Designing a minibinder against a DUF2806 protein

The target is a DUF2806 domain-containing protein from Enterobacter hormaechei, or possibly one domain of it. Its site combines strands and loops with neighbouring helices, presenting both nonpolar and polar side chains.

Target sequence: MDKRDAELITTLGTTVWNQHNLPLPIVFSYEDDSIQKIGLNYDSLRHLESIGVITLGNMSYSVQFEKDFGYFIYYGRTIVIKINTSNKNPFLPKKPNSVDIGMVLLTNIGRELIRICGSKPDEDYFYSTLQEFMEENEVFTPLQ

Starting binder, 94 residues: MDFLSDDDLSDDDREIRREAFGELAKDFIEAIEEGDEEDAEEALAALENILSHFSPEEIDEIVERAIARFPETMSDRGRRRILSLAEEAERRNR

Folding the sequences together gives this model.
Amino acid sequence: MDKRDAELITTLGTTVWNQHNLPLPIVFSYEDDSIQKIGLNYDSLRHLESIGVITLGNMSYSVQFEKDFGYFIYYGRTIVIKINTSNKNPFLPKKPNSVDIGMVLLTNIGRELIRICGSKPDEDYFYSTLQEFMEENEVFTPLQ
Amino acid sequence: MDFLSDDDLSDDDREIRREAFGELAKDFIEAIEEGDEEDAEEALAALENILSHFSPEEIDEIVERAIARFPETMSDRGRRRILSLAEEAERRNR
Repeated sequence: MDKRDAELITTLGTTVWNQHNLPLPIVFSYEDDSIQKIGLNYDSLRHLESIGVITLGNMSYSVQFEKDFGYFIYYGRTIVIKINTSNKNPFLPKKPNSVDIGMVLLTNIGRELIRICGSKPDEDYFYSTLQEFMEENEVFTPLQ
Repeated sequence: MDFLSDDDLSDDDREIRREAFGELAKDFIEAIEEGDEEDAEEALAALENILSHFSPEEIDEIVERAIARFPETMSDRGRRRILSLAEEAERRNR
């Protein structure tokens, strides 16, 4: 793995949350300003896929929950989400107990590399992602 | 940073946070047992975040419930870390 690849993996690490001890990148769009600001774009994501670190999806991946709530951790910050199953229009399909996490999944190799990459949080990325969660769900964020 | 204040939370929403503490405590214990120190420290910080919303009396109840749920899977190290966290949170939330 060359030095540029290690730097790009570290950049990806800034998008990684923890969910039940599983590292989970949350990238809704490579066109988001917060994503591009940290150094990710279409070309860099395609490169990460080509070297076996991630899988890119055409559609958003999601996480399923057994209950109508879940949580994600971002560098020690806990986001508790009350999954919006009660705000249903009777003329629309029922929303499952799931939360969209965007277009990126880590491979097994990616998970191992992320654990050692030394990445740091980014404030703009965090709040942009929280905004996306709030659009679909009720979010309980601890005060800092 | 504050999208909802504690004053806006219903009793049901507060109970969801209590339940989340129990699930995070399990994650913390699993990380300790797997030797994943980074995950363990992150889970511990997340546990601290949740406790910041509760009174000292509530913290005692939440922590006691969590410890009781997983007695055989909770290591002495993990238990001590959670109890220490609770004591610190109680001092801060007085």

The binder meets the site with its first two helices and its N-terminal loop. All structures and outcomes here are computed predictions, plausible but unconfirmed by experiment. Each candidate carries substitutions in the template, the best binder so far, and is compared with it.

1. Asp27 to Leu is paired with His53 to Ile. Asp27, in helix 1, hydrogen-bonds to target His20 and Tyr71, while His53, in helix 2, rests against target Pro142. The candidate comes out far behind in the prediction and is dropped. It has no reliable bound arrangement. Leucine cannot make the aspartate's side-chain hydrogen bonds, but either substitution could be responsible.

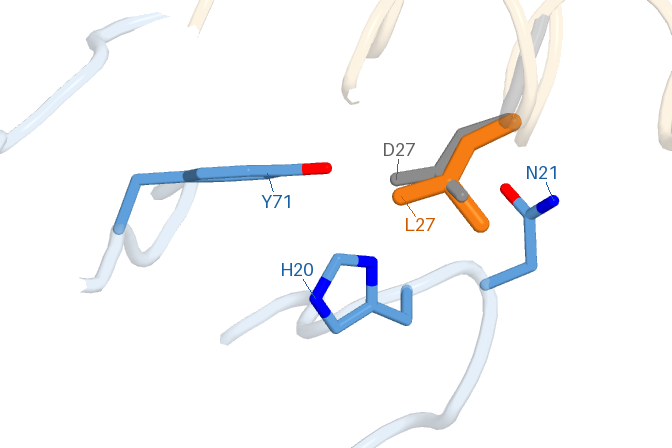
Asp27 to Leu overlaid on the template pose, with the old side chain gray, the new one orange and target His20, Asn21 and Tyr71 blue. Each close-up shows one of several predicted models, with close polar atoms joined by dashes; the text counts only contacts that most of the models share.

2. Ala46 to Ser adds a hydroxyl where helix 2 touches target Ile73 and makes a backbone hydrogen bond to target Thr78. It scores below the template, which stays. The binder cannot be placed confidently, so a cost for burying the hydroxyl in this template is only a possibility.

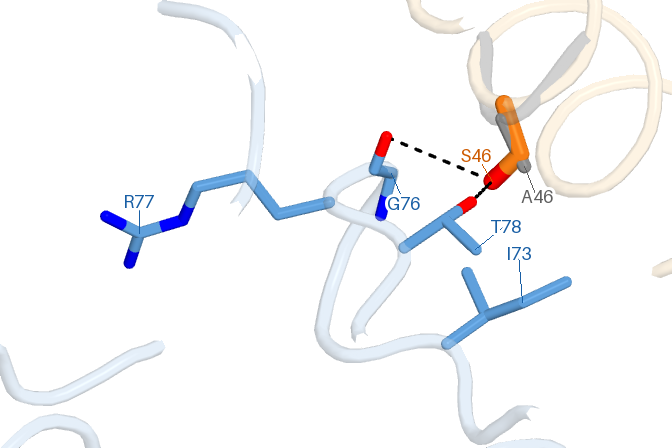
Ala46 to Ser beside target Ile73 and Thr78.

3. Glu23 to Tyr replaces a helix 1 residue lying against target Tyr71. The substitution is predicted to be damaging and is not kept. No dependable pose emerges; perhaps the rigid ring fits less readily than a flexible chain.

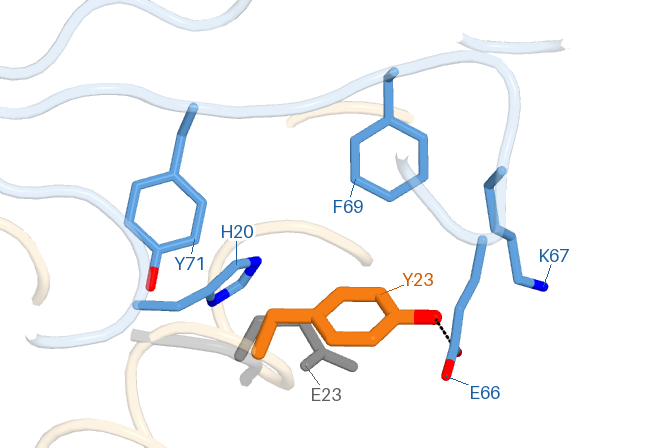
Glu23 to Tyr near target Lys67, Phe69 and Tyr71.

4. Asp27 to Thr alters the hydrogen-bonding partner of target His20 and Tyr71. The modelled interaction gets weaker, and aspartate stays. The placement is uncertain, but a single hydroxyl probably cannot serve both partners as a carboxylate does.

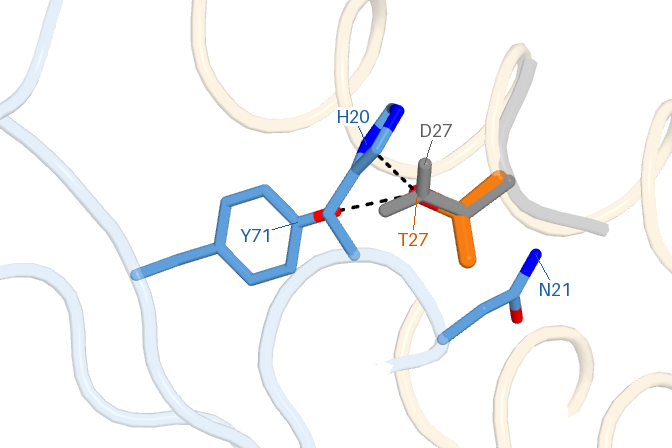
Asp27 to Thr with target His20, Asn21 and Tyr71.

5. Met1 to His accompanies Ala46 to Leu. The terminal methionine grazes target Tyr127, and the alanine sits against target Ile73. This candidate scores far below the template and is set aside. Leucine may crowd a close approach between the chains, though without a trustworthy pose or a separate test this is conjecture.

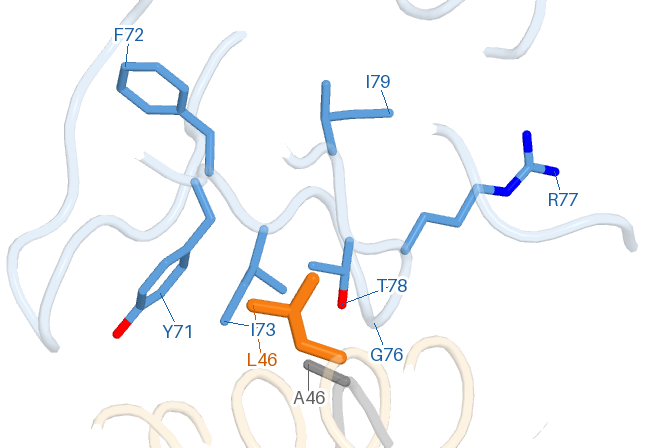
Ala46 to Leu overlaid on the template pose, near target Tyr71, Ile73 and Thr78.

6. Phe3 to Leu comes with Glu42 to Tyr. Phe3, in the N-terminal loop, contacts target Leu130 and Met134. Glu42, in helix 2, hydrogen-bonds to target Asn18 and the backbone of target Tyr75 and Gly76. The pair is predicted to be severely damaging, and the template stands. The new contacts are unresolved; disruption of the glutamate's bonds and loss of the phenyl ring could both contribute.

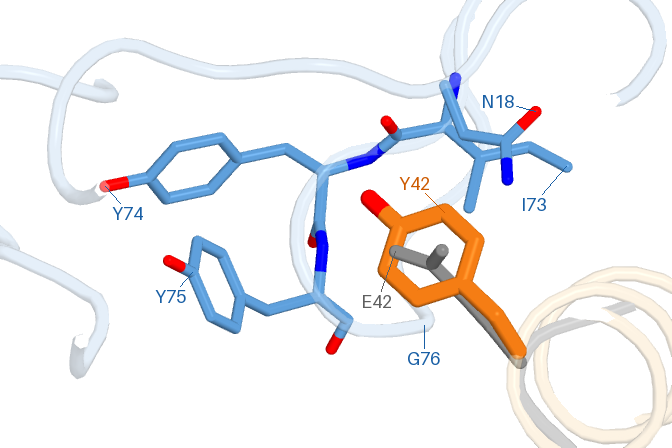
Glu42 to Tyr overlaid on the template pose, near target Asn18, Tyr75 and Gly76.

7. Leu24 to Val shortens a helix 1 side chain touching target Tyr71 and Ile73. The candidate comes out ahead in the prediction and becomes the template. Valine retains the Tyr71 contact, and binder Leu4 now meets target Glu138. The smaller residue may let the binder settle more comfortably.

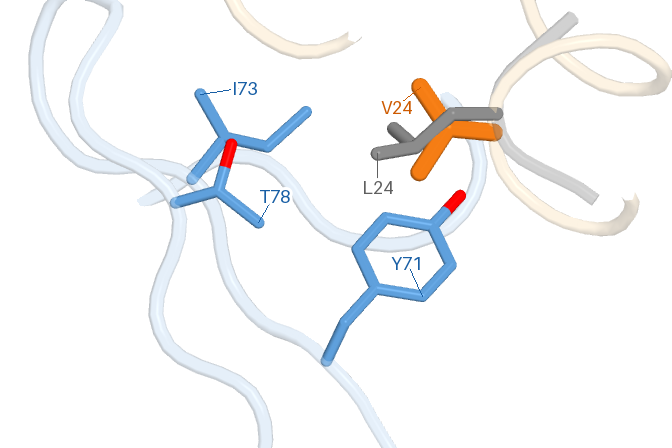
Leu24 to Val beside target Tyr71, Ile73 and Thr78.

8. Ala20 to Val in helix 1 joins Asn49 to His in helix 2. The alanine touches target Val80; the asparagine touches target Pro142 and hydrogen-bonds to the backbone of target Thr78. The modelled interaction gets stronger, and both are kept. Each position retains its contacts, with valine adding target Phe69 and Tyr71, and histidine lying against target Arg77 and Thr78. Broader packing plausibly outweighs binder Glu23 losing its Tyr71 contact and a salt bridge to target Lys67.

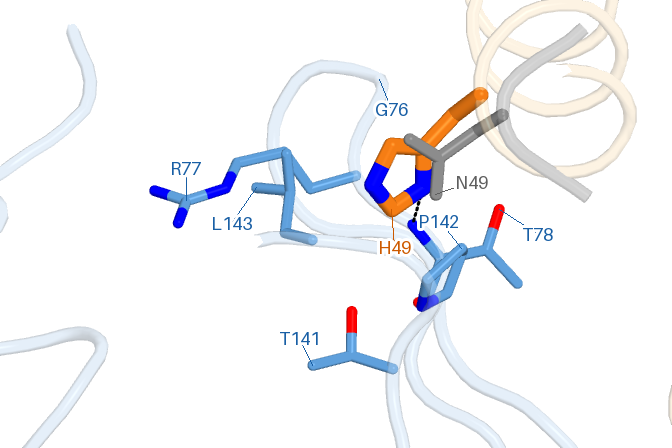
Asn49 to His among target Arg77, Thr78 and Pro142.

9. Ala46 to Ser returns, now with His53 to Leu. The alanine contacts target Ile73, while the histidine touches target Pro142 and bonds to the backbone of target Leu143. The pair is predicted to be tolerated, scoring about level, and the template is unchanged. Both packing contacts survive, and serine hydrogen-bonds to target Thr78. That gain may offset the lost Leu143 bond and the parting of binder Leu9 from target Phe140.

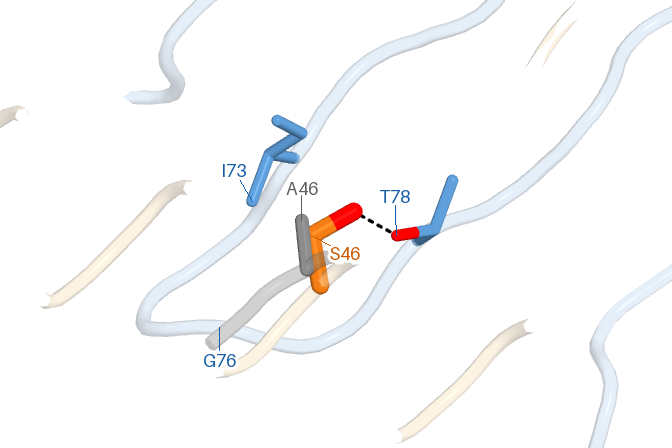
Ala46 to Ser with target Ile73, Gly76 and Thr78.

10. Ile16 to Tyr is combined with Glu42 to Ser. Ile16, in helix 1, nestles against target Phe69, Lys82 and Phe140, and Glu42 bridges target Asn18, Tyr75 and Gly76. The prediction puts this candidate far behind, and neither substitution is kept. No convincing complex is found. Serine may be too short to form the bridge, or tyrosine too bulky for its space.

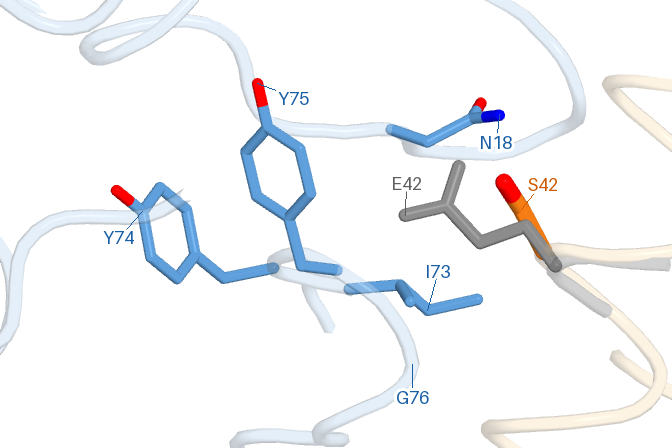
Glu42 to Ser overlaid on the template pose, near target Asn18, Tyr75 and Gly76.

11. Met1 to Leu goes with Glu42 to Phe. The methionine now rests on target Tyr127 and Leu130, and the glutamate holds the same bridge. The candidate scores below the template and is discarded. Leucine shifts to target Gln131 and Met134, while phenylalanine merely brushes target Asn18. The missing hydrogen bonds are a likely cause, though not an isolated one.

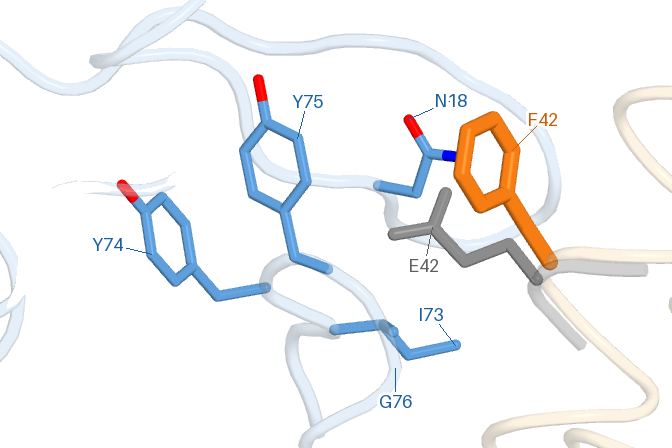
Glu42 to Phe near target Asn18, Ile73 and Tyr75.

12. Glu38 to Lys and Asp39 to Asn change neighbours in helix 2. The first scarcely reaches target Arg115, and the second forms a salt bridge with it. Together they are predicted to be advantageous and enter the template. Lysine hydrogen-bonds to the Arg115 backbone, and asparagine to target Asn18 and the backbone of target Asn21. Both new side chains can donate hydrogen bonds, which may more than repay the lost salt bridge.

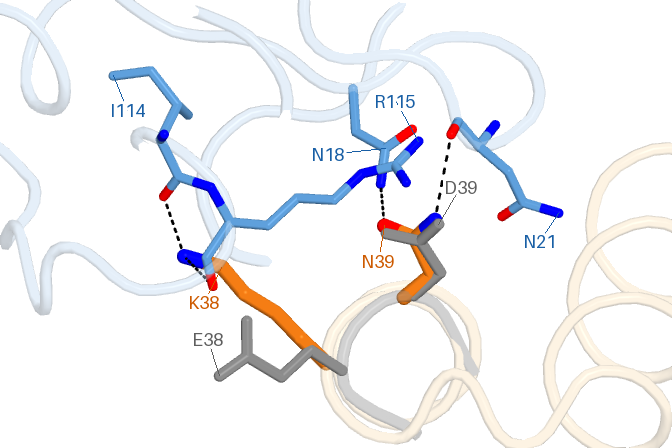
Glu38 to Lys and Asp39 to Asn with target Asn18, Asn21 and Arg115.

13. Asp27 to Glu lengthens the partner of target His20 and Tyr71, while Asn39 to Ser shortens that of target Asn18 and Asn21. The modelled interaction gets weaker, so the template remains. Glutamate still bonds to Tyr71 and reaches the His20 backbone, but serine makes only glancing contacts. The loss of the asparagine's bonds may matter most, although the two effects are not separated.

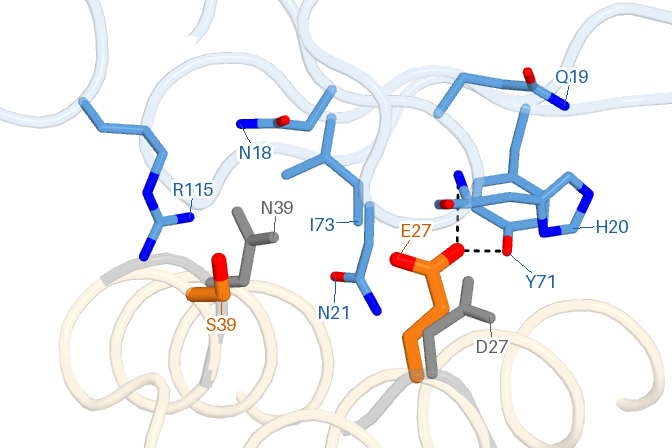
Asp27 to Glu and Asn39 to Ser with target Asn18, His20, Asn21 and Tyr71.

14. Glu42 to Gln removes the charge from the residue linking target Asn18 with the backbone of target Tyr75 and Gly76. It comes out behind in the prediction, and glutamate stays. Glutamine preserves the Asn18 and Tyr75 bonds but loses the Gly76 bond and a contact with target Ile73. This suggests that the site prefers a carboxylate, with both oxygens available as acceptors.

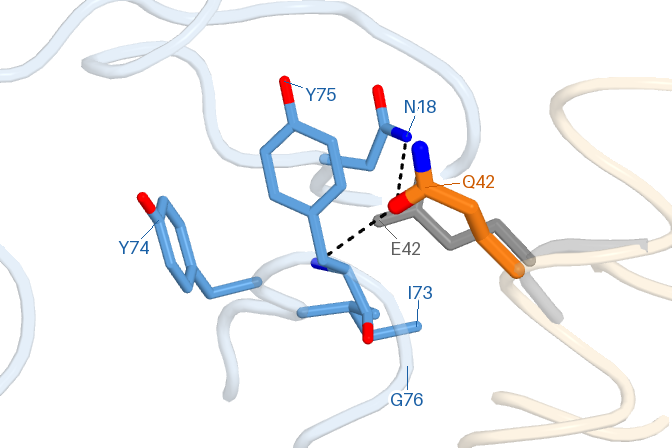
Glu42 to Gln beside target Asn18, Ile73, Tyr75 and Gly76.

15. Glu23 to Gln is made alongside His49 to Ala. The glutamate now only skims the target around Tyr71; the histidine lies against target Arg77 and Thr78, bonding to the latter's backbone. The candidate scores above the template and replaces it. Glutamine remains peripheral, alanine meets target Leu143 and Gln144, and Thr78 now contacts binder Ala46 instead of binder Ile50. Helix 2 may be reseating, but other contacts are lost too, and neither substitution can take sole credit.

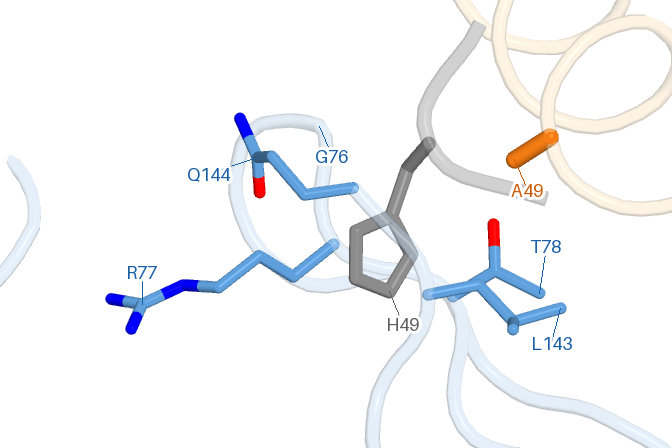
His49 to Ala among target Arg77, Thr78, Leu143 and Gln144.

16. Asp2 to Gln in the N-terminal loop accompanies Ala45 to Gly in helix 2. The aspartate grazes target Met134, and the alanine has no consistent target partner. The modelled interaction gets stronger, and both are retained. Contacts at these positions are essentially unchanged and do not explain the gain.

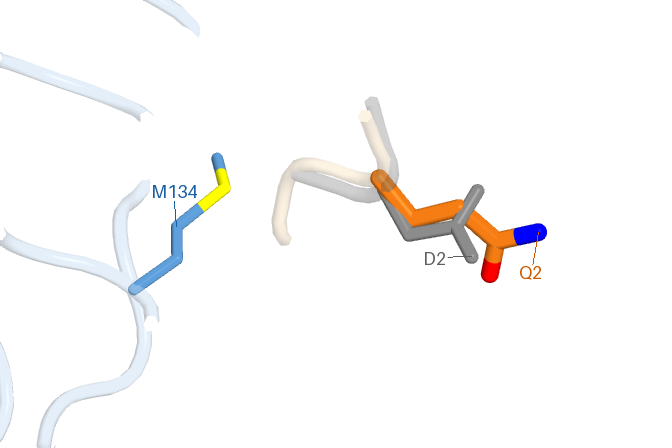
Asp2 to Gln near target Met134.

Candidate 16 is the best design overall, far ahead of the start in the prediction and with a confidently modelled interface. It carries Asp2 to Gln, Ala20 to Val, Glu23 to Gln, Leu24 to Val, Glu38 to Lys, Asp39 to Asn, Ala45 to Gly and Asn49 to Ala.

Final sequence: MQFLSDDDLSDDDREIRREVFGQVAKDFIEAIEEGDEKNAEEALGALEAILSHFSPEEIDEIVERAIARFPETMSDRGRRRILSLAEEAERRNR

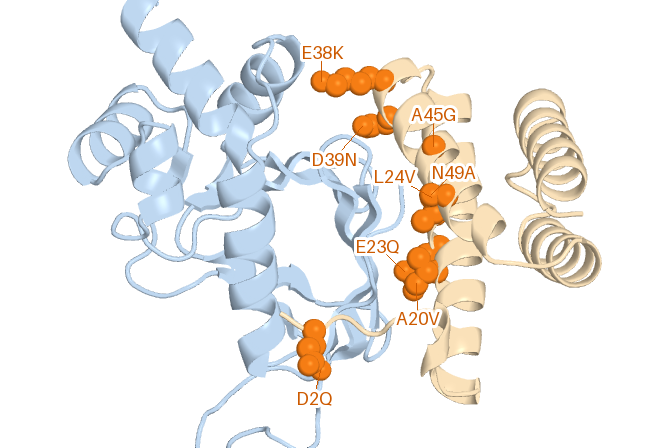
The final complex, with the target pale blue, the binder pale orange and side chains that differ from the start as orange spheres.

For this target, the predictions favor modest nonpolar side chains against the strands: binder Ile16, Val20, Val24 and Ala46 together cover target Phe69, Tyr71, Ile73 and Val80. Alanine suffices at binder position 49. In the final model, binder Met1 and Phe3 cover target Leu130 and Met134, the backbone of binder Leu4 pairs with target Val139 and Thr141, and binder Asp13, Glu19 and Asp36 form salt bridges with target Lys82, Lys67 and Arg115, respectively.

At the polar part of the site, the predictions favor carboxylates at binder Asp27 and Glu42, together with the hydrogen-bond donors Lys38 and Asn39. Every candidate that replaces Asp27 or Glu42 falls behind. The predictions also disfavor tyrosine at binder position 23 and, less certainly because the evidence comes from paired substitutions, larger residues at positions 16 and 46.